The binder covers a surface built largely from strands and loops, where exposed hydrophobic side chains lie among arginines and glutamates. That surface belongs to a Rhodospirillales protein annotated as containing a putative ATP-dependent zinc protease domain. Every structure and binding effect described here is a prediction, and nothing has been measured.

Target sequence: MTPRMPVIFGLWAALMTGAASVQADGALKTTGLIETVRIQPEAIDIRAKVDTGAENSSLDTRDWQTFEREGVAWIRFTLRLDNGGRRTLERPLHRMAEIHRAGSTQNRPVVLMTLCVGDIARAVEVNLAERPKLTYRMLLGASFLTGAYVVDVSQSGLTHPTCDEAAK

Starting binder, a helical protein of 85 residues: DLEAFLKQMKKFADSNDLDRADMLLLTAAFRFQKRRKFKEDKSPNSKKIAYIFEKAAILFEKDPGFAKSVIEKFISDLEELIRSQ

Backbone model:
């Protein structure tokens, strides 16, 4: 169950006071090379390769379609699950990014996603790209890991998602 | 467009679609955190609006998933600041 912070005082005081949630201690935790990531709020678990060489995370998707909802740009995209199933997700479109690959420039949509690894949830930028040759649907980038995890490339499956949100 | 953002936030809050409200708030907060227009505006309420989004982004990173009452207060305070300009 994900706790929702109550309003106690004025907007900023209540928001800052409500951020008195339990914090992990100062010690960095360890991931292996392959870890389960829970995508929130849909509570979708997928395996991701941890990629310390990339700043931002990346999600393999073949299709995406932008649309407008009440004057705000959104993007709908399809996630292929580890079991072969499909899930359609929607997020506000955050920005388009230029990615240099194989001597060319690609434009990729970027969304913000809340990702859970172990007991740590973070909102991070995730670019959407077609990556059919990679084994894992997600590359988990440095923006998620920094300040929370170090990586042991000799291991995998060291974590299981247990974040403080509503369980599925 | 801040007006469009608030209209959509109200719709999600009224329908108790807190997950979509969170997604929209997170995205807006990151965008406004980077916008110099609100930070360079001499209106006192523009600085307060930018500060509210900056703090929301920090709080959401540490503890995602705002309570409905927090979202409603955020909407109400922003609407008041915008109307009082």
């Amino acid at each position: 169950m994900t706790p929702r912070m109550p309003v106690i005082f004025g907007l900023w005081a209540a928001l800052m006071t409500g951020a008195a949630s339990v914090q992990a201690d100062g010690a960095l935790k360890t991931t292996g090379l392959i870890e389960t990531v829970r995508i929130q709020p849909e509570a979708i678990d997928i395996r991701a390769k941890v990629d310390t060489g990339a700043e931002n995370s990346s999600l393999d998707t073949r299709d995406w379609q932008t649309f407008e909802r009440e004057g705000v740009a959104w993007i709908r995209f399809t996630l292929r699950l580890d079991n072969g199933g499909r899930r359609t997700l929607e997020r506000p479109l955050h920005r388009m990014a230029e990615i240099h690959r194989a001597g060319s420039t690609q434009n990729r949509p970027v969304v913000l996603m809340t990702l859970c690894v172990g007991d740590i949830a973070r909102a991070v930028e995730v670019n959407l790209a077609e990556r059919p040759k990679l084994t894992y649907r997600m590359l988990l980038g440095a923006s998620f890991l920094t300040g929370a995890y170090v990586v042991d490339v000799s291991q995998s499956g060291l974590t299981h998602p247990t974040c403080d949100e509503a369980a599925k | 467009d801040l007006e469009a953002f608030l209209k959509q936030m109200k719709k999600f809050a009224d329908s108790n679609d807190l997950d979509r409200a969170d997604m929209l708030l997170l995205t807006a907060a990151f965008r406004f955190q980077k916008r110099r227009k609100f930070k360079e505006d001499k209106s006192p309420n523009s600085k307060k609006i930018a500060y509210i989004f900056e703090k929301a982004a920090i709080l959401f990173e540490k503890d995602p998933g705002f309570a409905k009452s927090v979202i409603e207060k955020f909407i109400s305070d922003l609407e008041e600041l915008i109307r009082s300009q």

Each design is compared with the parent, the best binder up to that point. Residues belong to the binder unless identified as the target's.

## Design 1: p.Gln8Ala and p.Lys34Tyr

Gln8, in helix 1, hydrogen-bonds to the target's Arg69 backbone and Trp74, and rests against its Glu70 and Val72. Lys34, in helix 2, forms a salt bridge with target Glu125. Against the parent, predicted binding is far weaker. No reliable complex emerges, so the starting binder stays. Alanine cannot make side-chain hydrogen bonds and tyrosine lacks a positive charge, but either substitution could be responsible.

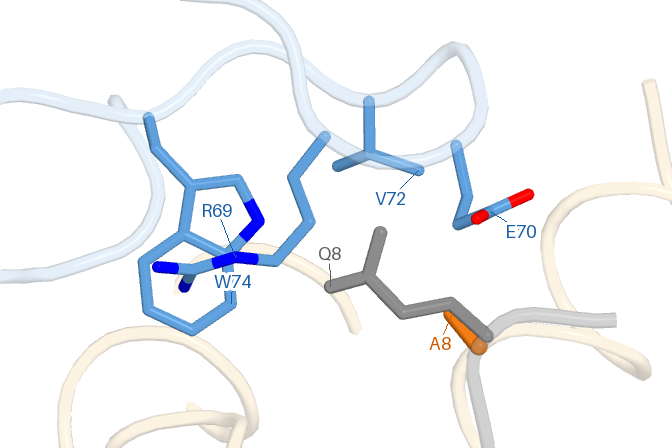
p.Gln8Ala overlaid on the parent's pose, with the old side chain gray, the new one orange, and target Arg69, Glu70, Val72 and Trp74 blue. In every panel, a dashed line is a polar contact in that particular model; some don't hold up in repeat predictions, and the text doesn't count them.

## Design 2: p.Phe53Val

Phe53, in helix 3, has no lasting contact with the target. Valine is modeled in its place, and it appears to impair binding severely. The binder cannot be placed with confidence, and Phe53 stays. Contacts do not explain this, though the large ring may support the binder's own fold.

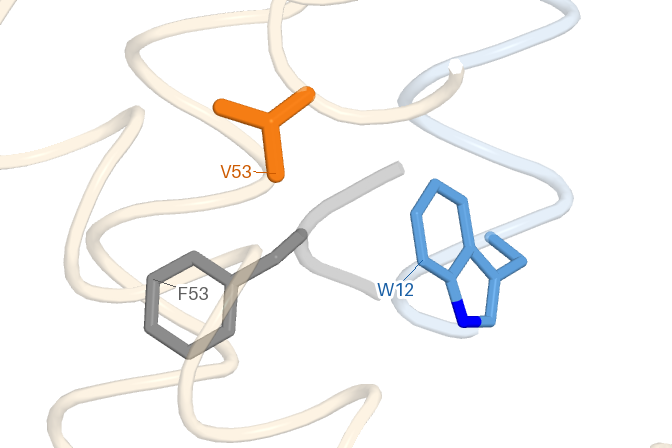
p.Phe53Val overlaid on the parent's pose, with target Trp12.

## Design 3: p.Ile52Val

Ile52, also in helix 3, lies against target Trp12. The valine variant's predicted grip is much looser than the parent's. It has no dependable binding position and is dropped. Valine is only one carbon smaller, but that may be enough to loosen a hydrophobic fit against the tryptophan ring.

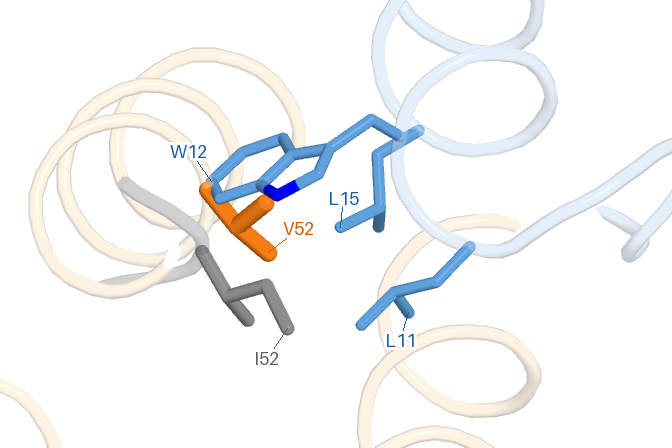
p.Ile52Val overlaid on the parent's pose, with target Leu11, Trp12 and Leu15.

## Design 4: p.Arg20Trp

Arg20, in helix 2, leans on target Trp74 and sits near the similarly charged target Arg69. A first look at the prediction suggests that tryptophan hurts binding badly. No convincing complex results, and Arg20 stays. Removing a repulsion sounds attractive, but a rigid double ring may not fit where a flexible arginine does.

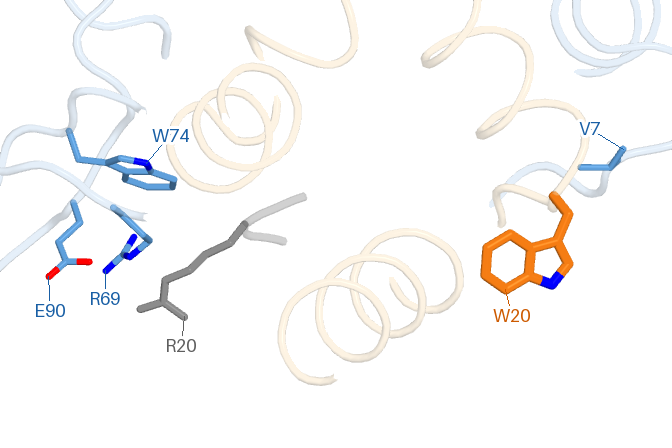
p.Arg20Trp overlaid on the parent's pose, with target Val7, Arg69, Trp74 and Glu90.

## Design 5: p.Phe5Trp

Phe5, in helix 1, only grazes target Val72. Relative to the parent, tryptophan is predicted to make the binder more potent at binding, and this design becomes the parent.

Trp5 still just brushes that valine, but the binder repositions. Met23 and Leu24 now meet target Trp74, while Phe12 leaves target Arg69 and Phe66 loses a backbone hydrogen bond to target Arg4. The larger ring probably acts indirectly, by changing how the helices settle.

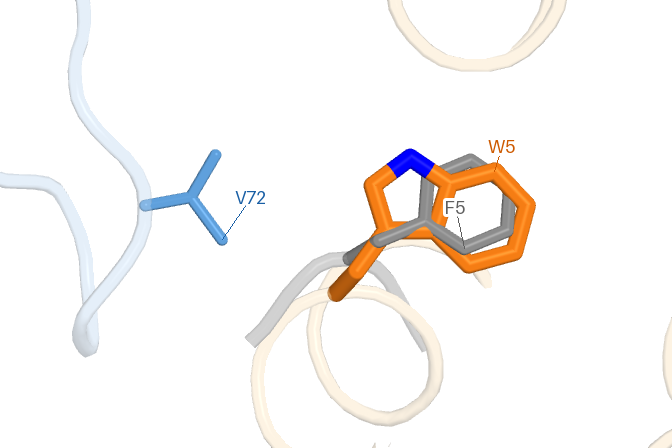
p.Phe5Trp with the old binder overlaid on the new pose, beside target Val72.

## Design 6: p.Ser69Ala

The binder's Ser69, in helix 4, makes no consistent contact with the target. With alanine there, the complex is predicted to form far less readily. Its arrangement is uncertain, and the serine is kept. Nothing at the interface accounts for so large an effect from losing a hydroxyl group.

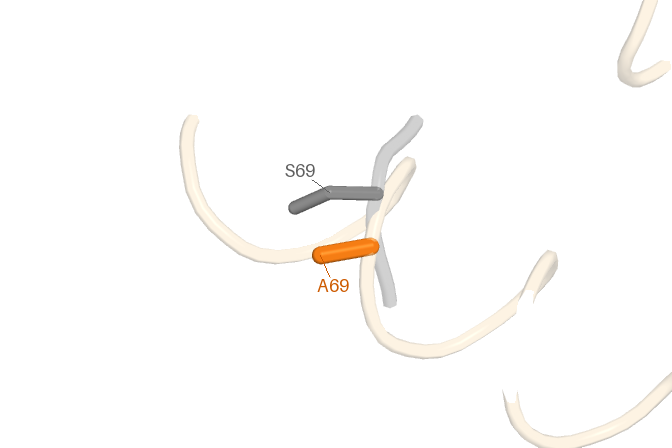
p.Ser69Ala overlaid on the parent's pose, with no target residue near enough to draw.

## Design 7: p.Gln8Ala

In the Trp5 parent, Gln8 still hydrogen-bonds to the target's Arg69 backbone and Trp74, and touches its Val72. Alanine alone, set against this parent, gives far weaker computed binding. No trustworthy complex is found, and Gln8 stays. This time the substitution is isolated, suggesting that the glutamine's reach and amide group anchor helix 1.

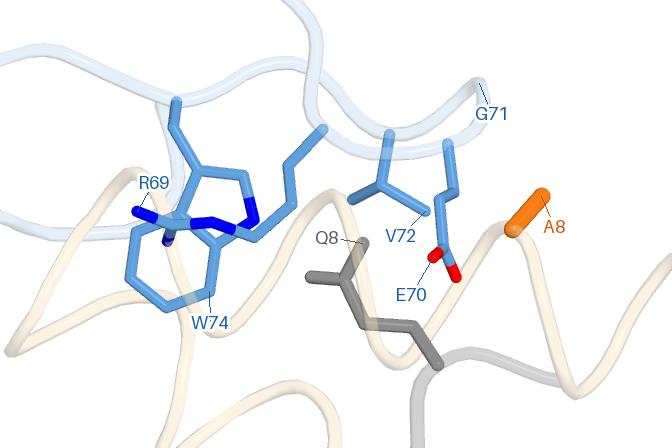
p.Gln8Ala overlaid on the parent's pose, with target Arg69, Glu70, Gly71, Val72 and Trp74.

## Design 8: p.Asp63Gly

Asp63, in the loop after helix 3, has no regular partner on the target in this parent. Modeling glycine here appears to leave binding essentially unaffected, so the parent stands. The binder moves, bringing Pro64 against target Gln40 and Gly63 just within its reach, while Thr27 leaves target His94. These changes may roughly cancel.

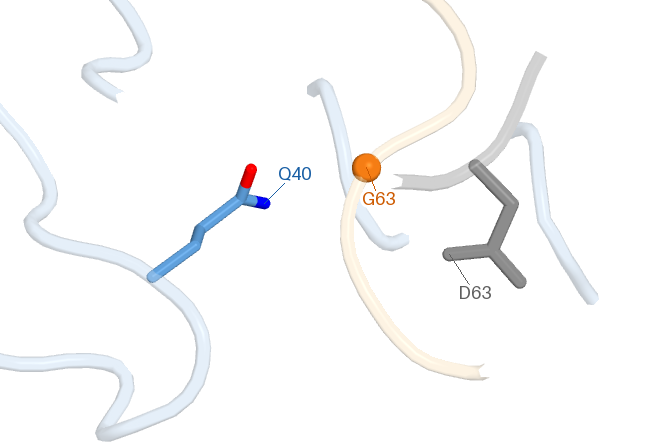
p.Asp63Gly with the old binder overlaid on the new pose, beside target Gln40.

## Design 9: p.Gln8Ala and p.Phe53Ile

This design replaces both Gln8, hydrogen-bonded to target Arg69 and Trp74, and Phe53, which has no stable target partner. The variant's modeled grip is much looser than before. It finds no well-defined position and is discarded. Since p.Gln8Ala is damaging alone, the result says little about isoleucine at position 53.

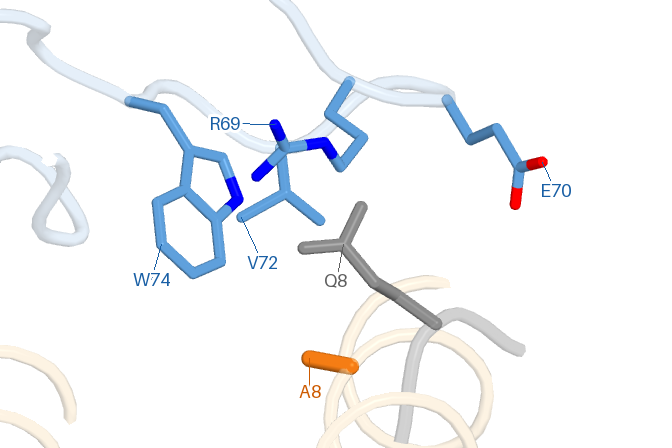
p.Gln8Ala overlaid on the parent's pose, with target Arg69, Glu70, Val72 and Trp74.

## Design 10: p.Leu26Ile and p.Lys34Tyr

Leu26, in helix 2, nestles against target Leu112 and Ala123, while Lys34 now only skims target Glu125. In the prediction, the pair seems to hurt binding greatly. The complex is left unresolved, and neither substitution is kept. Isoleucine branches closer to the backbone and may fit the helix less well, but its effect cannot be separated from the tyrosine's.

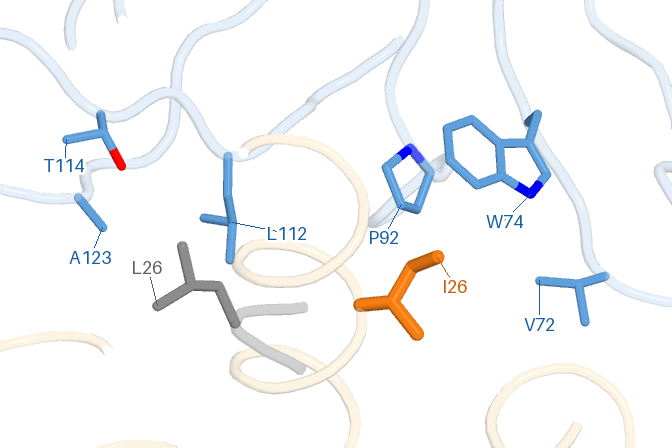
p.Leu26Ile overlaid on the parent's pose, with target Val72, Trp74, Pro92, Leu112, Thr114 and Ala123.

## Design 11: p.Phe32Leu

Phe32 lies in helix 2 without durably touching the target. Leucine is expected to leave the binder about as potent at binding as the parent, which is retained. Leu32 makes no lasting contact either, and a fairly large hydrophobic side chain is probably an adequate stand-in for the ring.

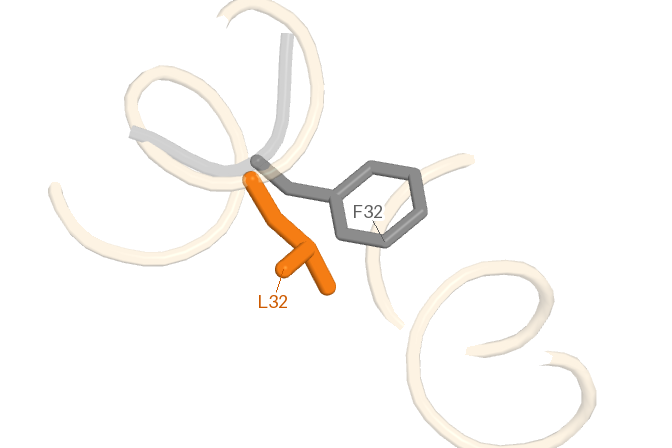
p.Phe32Leu with the old binder overlaid on the new pose, and no target residue near enough to draw.

## Design 12: p.Asp22Glu and p.Tyr51Glu

Neither Asp22 in helix 2 nor Tyr51 in helix 3 holds on to the target in this parent. With both changed to glutamate, the complex is predicted to form more readily, and both are carried forward.

The glutamates find no persistent partners, but the binder resettles. Phe30 gains contact with target Glu125 and Phe60 with target Thr114, while Met23 leaves target Trp74 and Leu26 leaves target Ala123. Glutamate favors helices more than aspartate does, and the pair adds negative charge. The benefit is probably indirect and cannot be assigned to either substitution.

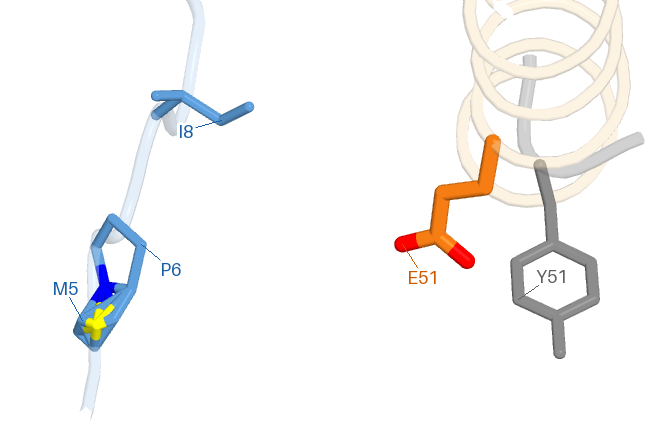
p.Tyr51Glu with target Met5, Pro6 and Ile8.

## Design 13: p.Phe12Ser

In the new parent, Phe12 of helix 1 rests on target Arg69 and Trp74. Serine versus this parent gives stronger predicted binding, and the variant takes over as parent.

Ser12 itself has no firm contact. As the binder adjusts, Ala4 meets target Gly71 and Trp5 settles against target Val72 and Pro92, although Arg20 loses a salt bridge to target Glu90. Removing the bulky ring may let the start of helix 1 sit closer, so a side chain that touches the target is not necessarily helping.

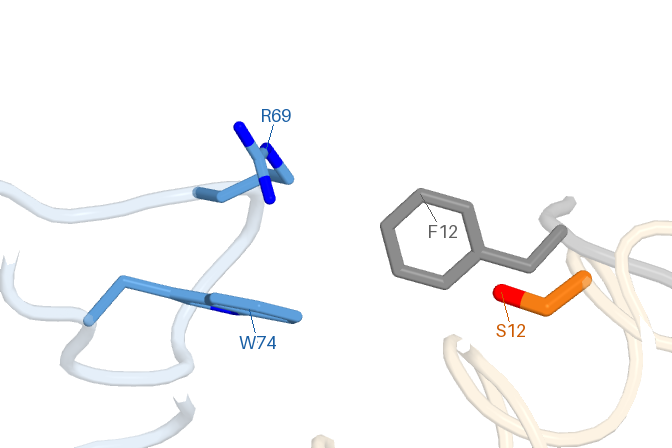
p.Phe12Ser with target Arg69 and Trp74.

## Design 14: p.Lys34Tyr

Lys34 now lies near target Arg95, another positive charge. Tyrosine is modeled here on its own, and it appears to impair binding sharply. No credible placement is found, and Lys34 stays. Every design containing Tyr34 has fared badly, whether or not the lysine had a salt bridge to lose, so the ring's bulk or rigidity may be the problem.

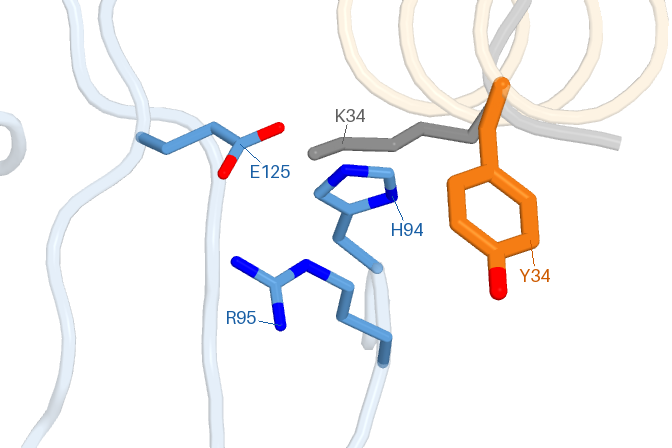
p.Lys34Tyr overlaid on the parent's pose, with target His94, Arg95 and Glu125.

## Design 15: p.Asp19Thr and p.Phe32Val

Asp19, in helix 2, sits against target Pro41, while Phe32 has no fixed target partner. The double variant's predicted grip is far looser than the parent's, and it is set aside.

Thr19 hardly reaches target Pro41, and Val32 engages nothing consistently. The binder slides, so Arg20 meets target Arg69 and Ala4 leaves target Gly71. Both new residues branch near the backbone, which could strain helix 2 in a way that Leu32 does not, but neither is tested alone.

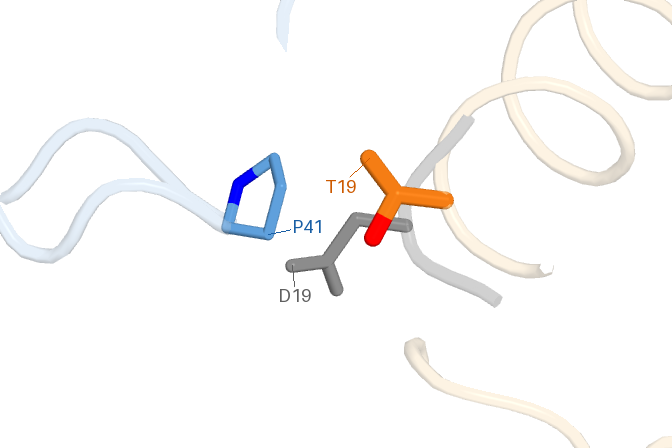
p.Asp19Thr with target Pro41.

## Design 16: p.Gln8Lys

Gln8 retains its hydrogen bonds to the target's Arg69 backbone and Trp74. Judging by the model, lysine seems to hurt binding considerably. The binder's position is no longer clear, and Gln8 stays. Lysine has ample reach but cannot accept a hydrogen bond, and it would bring positive charge near target Arg69. Together with the alanine result, this points to a need for the amide.

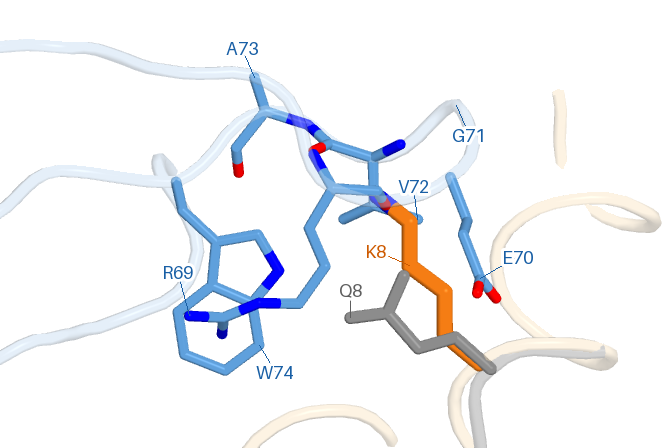
p.Gln8Lys overlaid on the parent's pose, with target Arg69, Glu70, Gly71, Val72, Ala73 and Trp74.

## Design 17: p.Gln8Glu and p.Phe30Tyr

Gln8 is hydrogen-bonded as before, and Phe30, in helix 2, lies against target Leu112 and Glu125. The two substitutions are predicted to render the binder much less potent at binding, and the parent is kept.

Glu8 forms a salt bridge with target Arg69 and touches target Glu70 and Val72, but lacks the glutamine's hydrogen bonds. Tyr30 adds a hydrogen bond to target Glu125 and reaches target Leu11, Trp12 and His94, while Arg20 regains target Glu90. However, Thr27 leaves target His94, Phe60 leaves target Ala123, and Arg31 loses its hydrogen bond to the backbone of target Leu93. The new contacts apparently fail to repay these losses. Losing the amide fits the other results at position 8, though Tyr30 may also contribute.

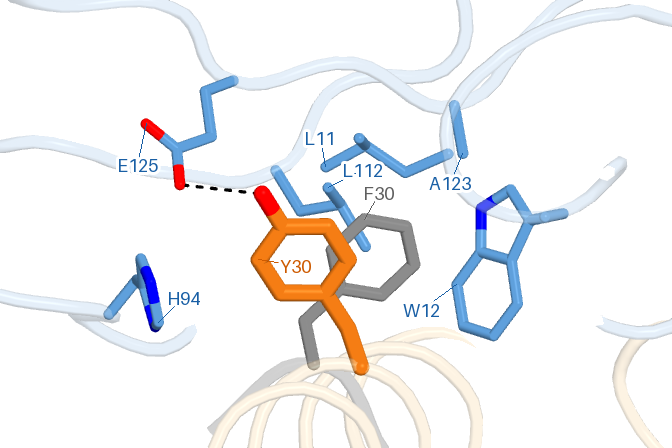
p.Phe30Tyr with target Leu11, Trp12, His94, Leu112, Ala123 and Glu125.

## Design 18: p.Glu61Val

Glu61, in helix 3, forms a salt bridge with target Arg122. With valine, the complex is predicted to form less readily, so Glu61 stays. Val61 has no lasting target contact, and the lost charge pairing is the likely cause.

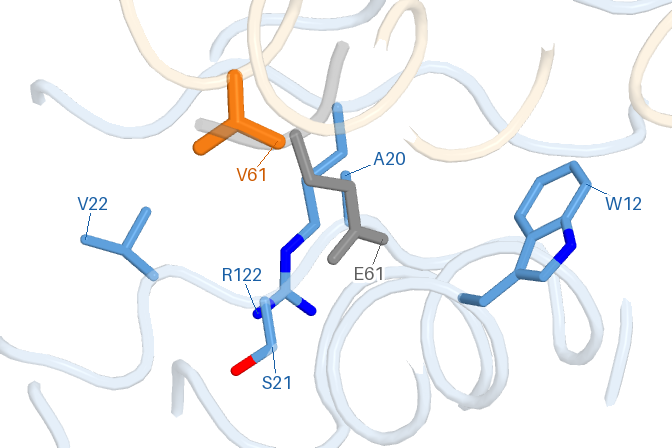
p.Glu61Val with target Trp12, Ala20, Ser21, Val22 and Arg122.

## What this target wants

The best binder overall is design 13, carrying p.Phe5Trp, p.Phe12Ser, p.Asp22Glu and p.Tyr51Glu. Its interface is modeled with confidence, and it is predicted to bind far better than the starting binder.

Final sequence: DLEAWLKQMKKSADSNDLDRAEMLLLTAAFRFQKRRKFKEDKSPNSKKIAEIFEKAAILFEKDPGFAKSVIEKFISDLEELIRSQ

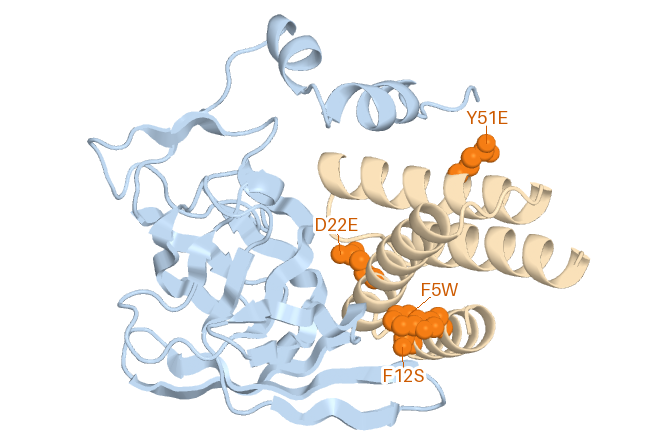
The final complex, with the target pale blue, the binder pale orange, and side chains that differ from the start as orange spheres.

In helix 1, the predictions favor glutamine at position 8, hydrogen-bonded to the target's Arg69 backbone and Trp74. They also favor a large aromatic at position 5, against target Val72 and Pro92, and a small serine over phenylalanine at 12. Lys11 pairs with target Glu70, though it is never varied.

Helix 2 supplies a largely hydrophobic face. Met23, Leu24, Thr27 and Phe30 cover target Pro41, Trp74, Pro92, His94 and Leu112, while Arg31 hydrogen-bonds to the target backbone. None of these is tested alone. At positions 20 and 34, the models prefer flexible arginine and lysine to the aromatics tried, despite nearby positive charges.

Helix 3 contributes Ile58 against target Phe9, Phe60 against target Thr114 and Ala123, and a favored negative charge at 61, facing target Arg122. Glutamates at 22 and 51 are favored as a pair.

The predictions argue against replacing Gln8, removing the charge at 61, or trimming Ile52, Phe53 or the binder's Ser69. They also suggest judging each substitution by the whole interface, since the gains here come with a repositioned binder and new contacts away from the substituted residues.